In the middle of a glycine-rich stretch of this target sits a single glutamate, a negative charge among residues with almost no side chain. Around it lie a leucine, a phenylalanine and several lysines, so a binder here meets bare backbone, greasy patches and positive charge within one small site. The target is a DUF2513 domain-containing protein from Helicobacter sp. 12S02634-8; "DUF" marks a domain of unknown function.

Target: MEKEMKNIELFDRYTGLIFTELLEEFPLKKWIHIESFTKIPLVNELEHPYENKIFIGTLQWLAEEGYIKMKTPNHYGAECILTGKALALLKSKPKSIQENGKSYGEMLIEMSKIAGGEGFNAVVNAILSKIL

The binder is an antibody Fv, a heavy and a light variable domain.

Starting binder: VH: EVQLQQSGPELVQPGASVKISCKTSGYTSTDIIFHWVKQSHGKSLEWIGGIALDSGLSSYKQSFKDKATLTVDKSSSTAYMELNSLTSEDSAVYYCATNQLDYWGQGTLVTVSA VL: DILLTQSPAILSVSPGERVSFSCRASQSVLTRLHWFQQRINGSPRLLIEYATTRASGIPSRFSGSGSGTDFTLTINSVESEDIADYYCQQVDVHGQTFGSGTKLEIK

Numbers run sequentially along each chain as shown, so they may differ from standard antibody schemes. Binder residues carry the prefix H: or L:; residues without a prefix belong to the target. That glutamate is E118, flanked by G116, G117 and G119. In the starting model the heavy chain covers this stretch and the nearby E110, while the light chain reaches A115 through L:Q96.

The structures and the verdicts are all computed, not measured: each effect on binding is inferred from how a structure prediction model judges the interface. Each trial alters the incumbent, the best design so far.

## Trial 1: H:G50S/L:G95H

Is the predicted binding of the binder lower or higher after H:G50S/L:G95H? Lower, by a wide margin, so the incumbent stays. H:G50, in CDR-H2, lightly touches I114, and L:G95, in CDR-L3, lightly touches G116. With serine and histidine there, the model finds no placement it trusts, so no new contacts can be read. Both substitutions put a side chain where there was none, and crowding is a plausible reason. The pair cannot show which one matters.

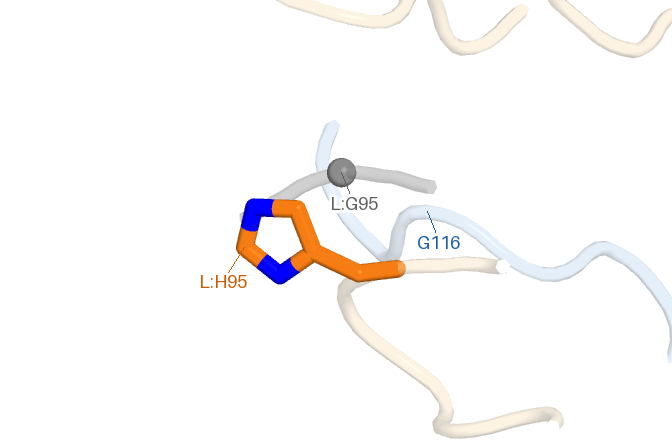
Close-up of L:G95H near the target's G116, with the old side chain gray, the new one orange and target residues blue. Each close-up shows one of several predicted models, with close polar atoms joined by dashes; the text counts only contacts that most of the models share.

## Trial 2: H:S58A/L:V29I

I would like to ask, if you don't mind, whether H:S58A/L:V29I is bad news for the predicted binding. No, it's good news: the design is expected to bind better and becomes the incumbent. H:S58, in CDR-H2, only grazes M111; alanine there grazes M111 and G119. L:V29, in CDR-L1, has no steady contact with the target, and neither does its isoleucine replacement. Elsewhere, L:R32 now packs against K39. These small changes don't really explain the gain, and the two substitutions share whatever credit is due.

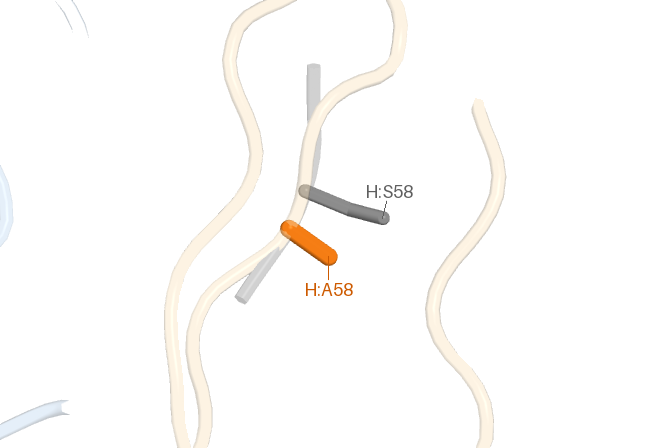
Close-up of H:S58A, where no target residue is close enough to be drawn.

## Trial 3: L:L30N/L:V91W

Rate L:L30N/L:V91W for predicted binding: helps, hurts, or neutral? Hurts, badly, and the incumbent is kept. L:L30, in CDR-L1, packs against E35 and K39, while L:V91, in CDR-L3, has a marginal contact with A115. After the change the predicted arrangement is too uncertain to read. Asparagine is more polar than leucine and tryptophan far bulkier than valine, so lost packing or crowding could be involved, but this trial cannot separate them.

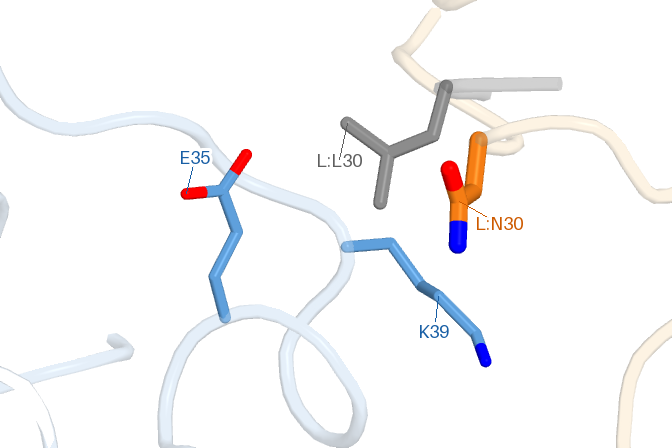
Close-up of L:L30N near the target's E35 and K39, with the variant laid onto the earlier design's pose.

## Trial 4: L:H94F

Should I prioritize L:H94F when choosing which binders to make? Yes, prioritize it; predicted binding rises, and this is the new incumbent. L:H94, in CDR-L3, packs against R13 alone. Phenylalanine packs against R13, L17, F120 and N121. The likely reason is its larger nonpolar ring, which suits a patch containing leucine and phenylalanine.

Other contacts shift too. L:D92 gains a salt bridge with K39 and a backbone-to-backbone hydrogen bond with G116, and the side chain of L:S28 bonds to the backbone of K39. On the heavy chain, H:D31 loses its salt bridge with K113, and H:D54 loses both its salt bridge with K102 and its unfavorable closeness to E110.

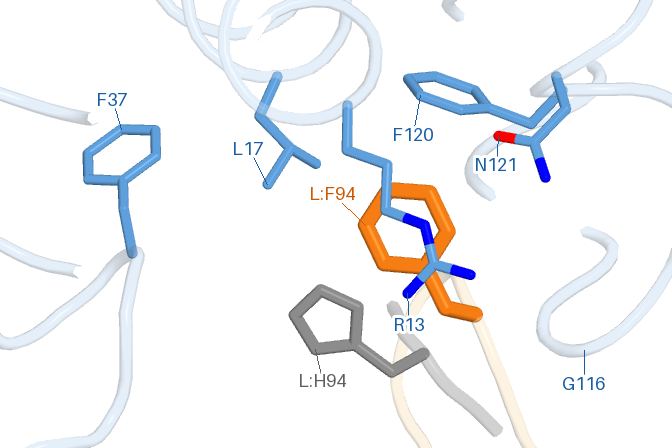
Close-up of L:H94F among the target's R13, L17, F120 and N121, with F37 and G116 nearby.

## Trial 5: L:G95P

Is the predicted binding lower or higher after L:G95P? Lower, and much lower; the incumbent is unchanged. L:G95 sits in CDR-L3 beside G116, which it touches only lightly. With proline the model offers no dependable pose, so the damage cannot be traced to a particular contact. Proline, like the histidine of trial 1, adds bulk that glycine lacks, which may be what this spot cannot accept.

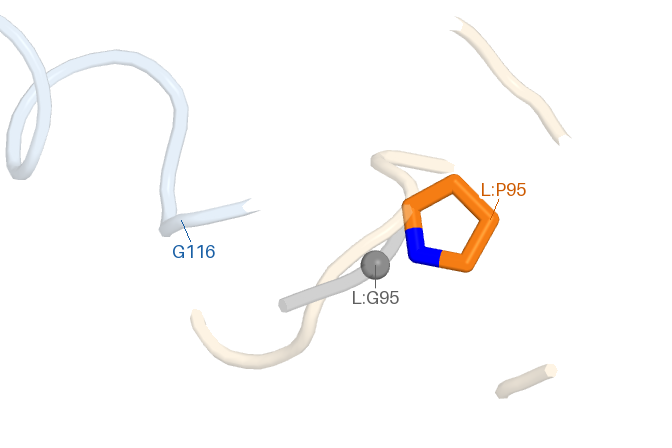
Close-up of L:G95P near the target's G116.

## Trial 6: H:S55N

May I ask whether H:S55N is bad news for the predicted binding? Yes, it's bad news, and strongly so. The incumbent stands. H:S55, in CDR-H2, makes a side-chain hydrogen bond to E110. Asparagine can also form hydrogen bonds, yet the model no longer settles on a trustworthy interface. Since both residues are polar, the larger size of asparagine is the simpler suspect, though no contacts are available to confirm it.

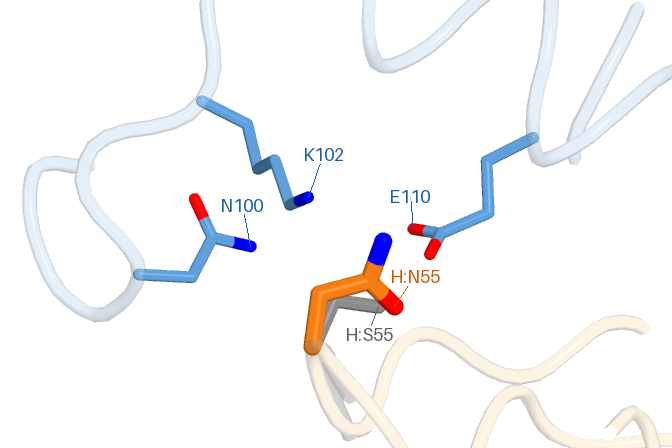
Close-up of H:S55N near the target's N100, K102 and E110, with the variant laid onto the earlier design's pose.

## Trial 7: L:L30S

Rate L:L30S: helps, hurts, or neutral? It is predicted to hurt, plainly though not drastically, and the incumbent remains. L:L30, in CDR-L1, packs against S36 and K39; serine there has no steady contact with the target. Serine is smaller and more polar, so the loss of nonpolar packing is the likely cause.

The heavy chain makes up some ground: H:D31 regains its salt bridge with K113, and H:I33 packs against K113. But H:D54 again lies close to E110, negative beside negative, and L:F94 loses its packing on N121.

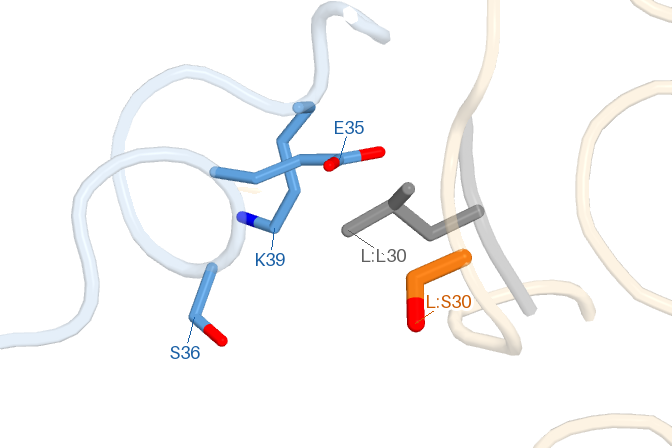
Close-up of L:L30S near the target's E35, S36 and K39.

## Trial 8: L:Q96V

Should I prioritize L:Q96V when choosing which binders to make? No, deprioritize it; predicted binding falls steeply, and the incumbent holds. L:Q96, in CDR-L3, uses its side chain to hydrogen-bond to the backbone of A115. Valine's side chain cannot form such a bond, which probably matters here. The resulting pose is too unsure to show what else changes.

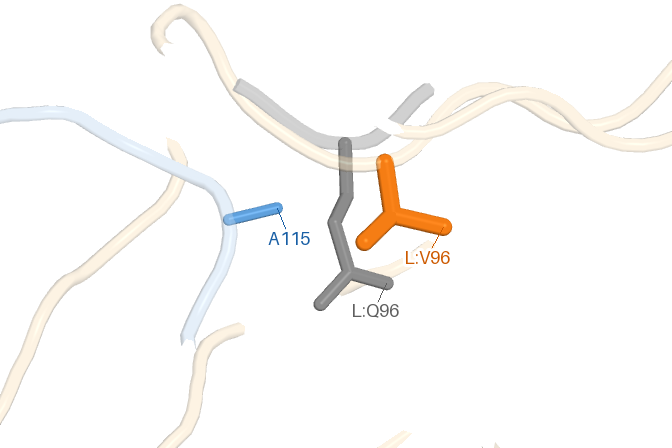
Close-up of L:Q96V near the target's A115.

## Trial 9: L:D92N

Does predicted binding go down or up after L:D92N? Down, sharply, leaving the incumbent in place. L:D92, in CDR-L3, forms a salt bridge with K39, and its backbone hydrogen-bonds with the backbone of G116. Asparagine is close to aspartate in size but carries no charge, so it cannot keep the salt bridge. That is the likeliest reason, although the model gives no reliable view of the new interface.

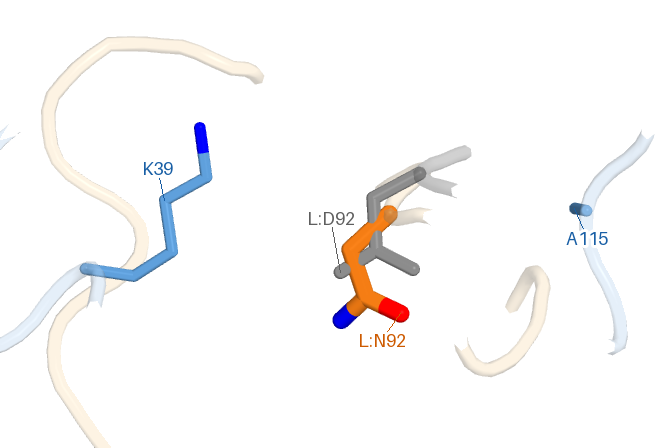
Close-up of L:D92N near the target's K39 and A115.

## Trial 10: H:D31W

Would H:D31W be bad news for the binding of the binder? Yes, it's very bad news by the prediction, and the incumbent stays. H:D31, in CDR-H1, makes only slight contact with K113 in this design, though it forms a salt bridge with that lysine in some others. Tryptophan removes the negative charge and adds a great deal of bulk. Either could be responsible; without a believable pose, the contacts can't decide.

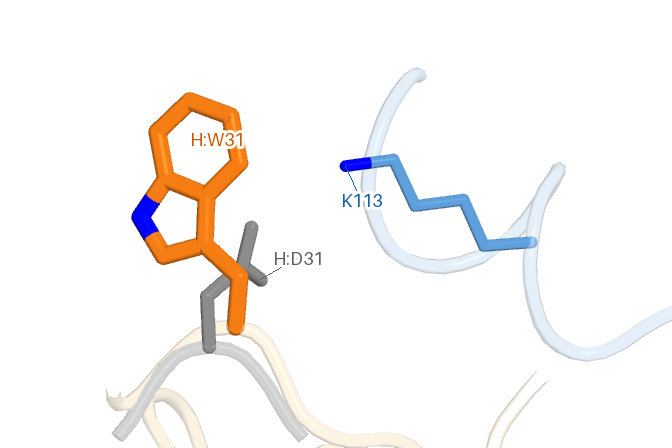
Close-up of H:D31W near the target's K113, with the variant laid onto the earlier design's pose.

## Trial 11: L:Q96R

Rate L:Q96R: helps, hurts, or neutral? It is predicted to help, and the design becomes the incumbent. The side chain of L:Q96 hydrogen-bonds to the backbone of A115; arginine's bonds to the backbone of both I114 and A115. Arginine is longer and still polar, which plausibly accounts for the extra reach. Nearby, H:I33 gains packing on K113 and L:V91 gains packing on A115.

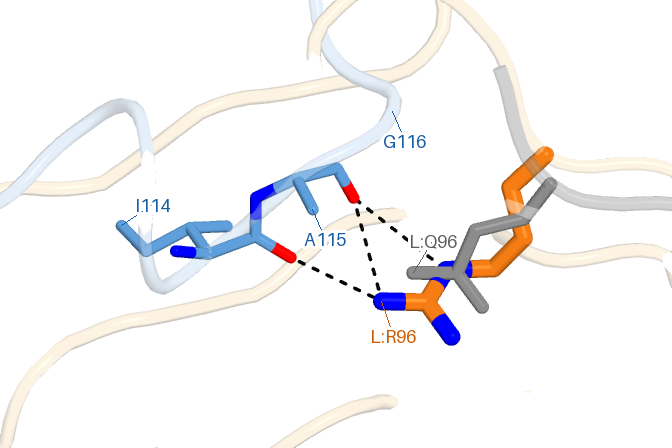
Close-up of L:Q96R near the target's I114, A115 and G116.

## Trial 12: L:R32E

Should I prioritize L:R32E when choosing which binders to make? Yes, prioritize it; binding is predicted to rise, and the incumbent changes to this design. L:R32, in CDR-L1, packs on K39 and its side chain bonds to the backbone of S36, but it also sets one positive charge near another. Glutamate still packs on K39 and now forms a salt bridge with it. Turning repulsion into attraction is the probable reason. L:L30 also gains packing on P41, while L:D92 gives up its own salt bridge with K39.

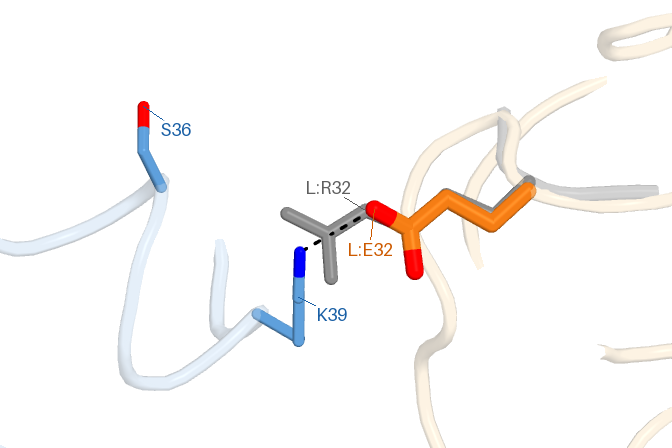
Close-up of L:R32E near the target's S36 and K39.

## Trial 13: L:V91G

Is predicted binding lower or higher after L:V91G? Lower, by a clear but not extreme amount, so the incumbent stays. L:V91, in CDR-L3, packs on A115; glycine has no side chain to do so and shows no steady contact. That missing packing is the likely cause. L:V93 also lets go of L17. New packing of L:R96 on A115 and a salt bridge between H:D31 and K113 don't make up the difference.

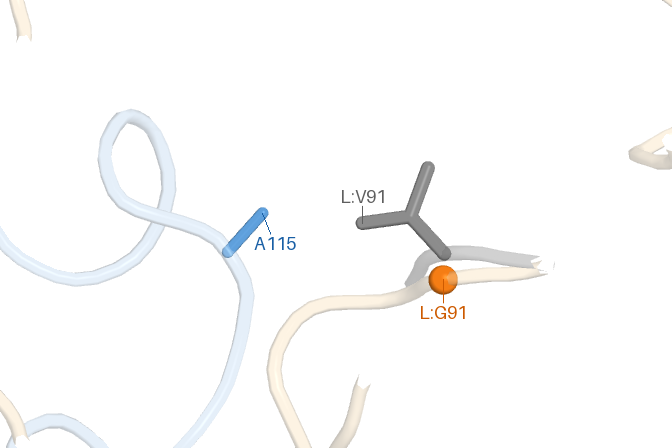
Close-up of L:V91G near the target's A115.

## Trial 14: L:F94H

If you don't mind my asking, is L:F94H bad news for the predicted binding? Yes, it's bad news on a large scale, and the incumbent is retained. L:F94 packs on R13, L17, F120 and N121. Histidine loses all four and merely brushes G117. Its smaller, more polar ring is probably a poorer match for this patch.

The disturbance spreads to the heavy chain: H:W47 loses packing on G116, H:L57 loses packing on E110, and H:Y60 loses a backbone-to-backbone bond with E118. New contacts from H:H35 to I114, and from L:V93 to R13 and G117, don't compensate.

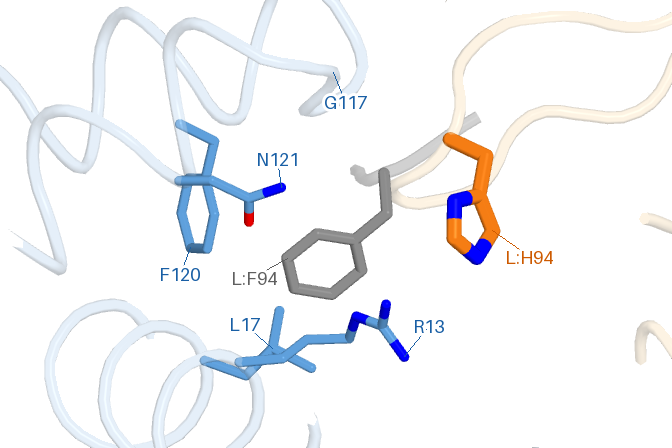
Close-up of L:F94H near the target's R13, L17, G117, F120 and N121.

## Trial 15: H:L57N

Rate H:L57N: helps, hurts, or neutral? Neutral; predicted binding is about the same, and the incumbent is kept. H:L57, in CDR-H2, packs on E110, while asparagine hydrogen-bonds to it. One contact seems to stand in for the other, which may be why little changes.

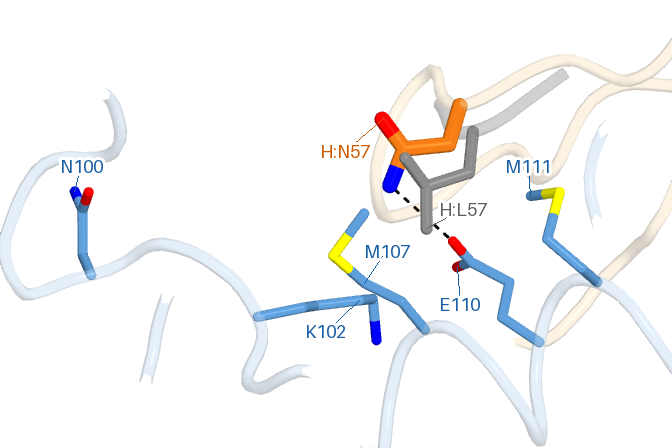
Close-up of H:L57N near the target's N100, K102, M107, E110 and M111.

The overall best is the design from trial 12. It carries H:S58A, L:V29I, L:R32E, L:H94F and L:Q96R, and is predicted to bind far better than the starting antibody.

Final binder: VH: EVQLQQSGPELVQPGASVKISCKTSGYTSTDIIFHWVKQSHGKSLEWIGGIALDSGLASYKQSFKDKATLTVDKSSSTAYMELNSLTSEDSAVYYCATNQLDYWGQGTLVTVSA VL: DILLTQSPAILSVSPGERVSFSCRASQSILTELHWFQQRINGSPRLLIEYATTRASGIPSRFSGSGSGTDFTLTINSVESEDIADYYCQQVDVFGRTFGSGTKLEIK

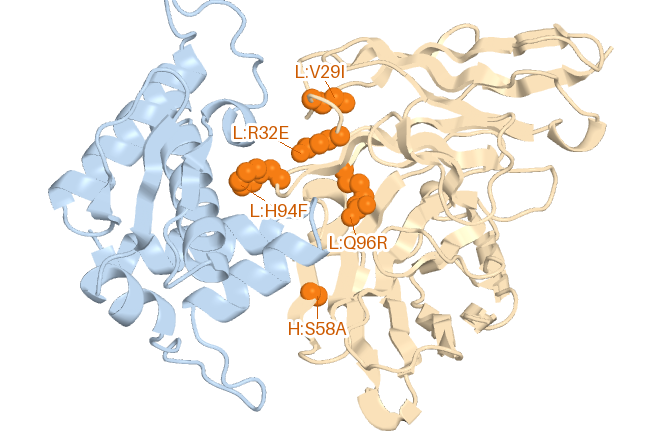
The whole final complex, with the target pale blue, the binder pale orange and the side chains that differ from the start shown as orange spheres.

## What this target wants from a binder

The predictions favor a light chain that fits its side chains closely to the site. At L:94 they favor phenylalanine over histidine in both directions, against R13, L17, F120 and N121. At L:96 they favor a polar side chain that reaches the backbone of I114 and A115: arginine over glutamine, and either over valine.

Around K39, negative charge does well. Glutamate beats arginine at L:32, and aspartate beats asparagine at L:92, although that test came while L:D92 was still paired with K39. L:L30 should stay nonpolar, since serine alone weakens the prediction. L:V91 should keep a modest side chain: glycine is worse, while tryptophan was tried only alongside another substitution. L:95 is best left as glycine, as proline alone fails there and histidine fails in a pair.

On the heavy chain, the predictions favor serine at H:55 beside E110 and aspartate rather than tryptophan at H:31 near K113. H:57 accepts leucine or asparagine. H:W47, H:S59 and H:Y60 also touch the glycine-rich stretch or its neighbors, but were never varied. The value of H:G50, H:S58A and L:V29I remains unsettled, because each was tested only in company.

Above all, avoid bulk at L:G95, positive charge facing K39, and the loss of nonpolar packing at L:30, L:91 and L:94.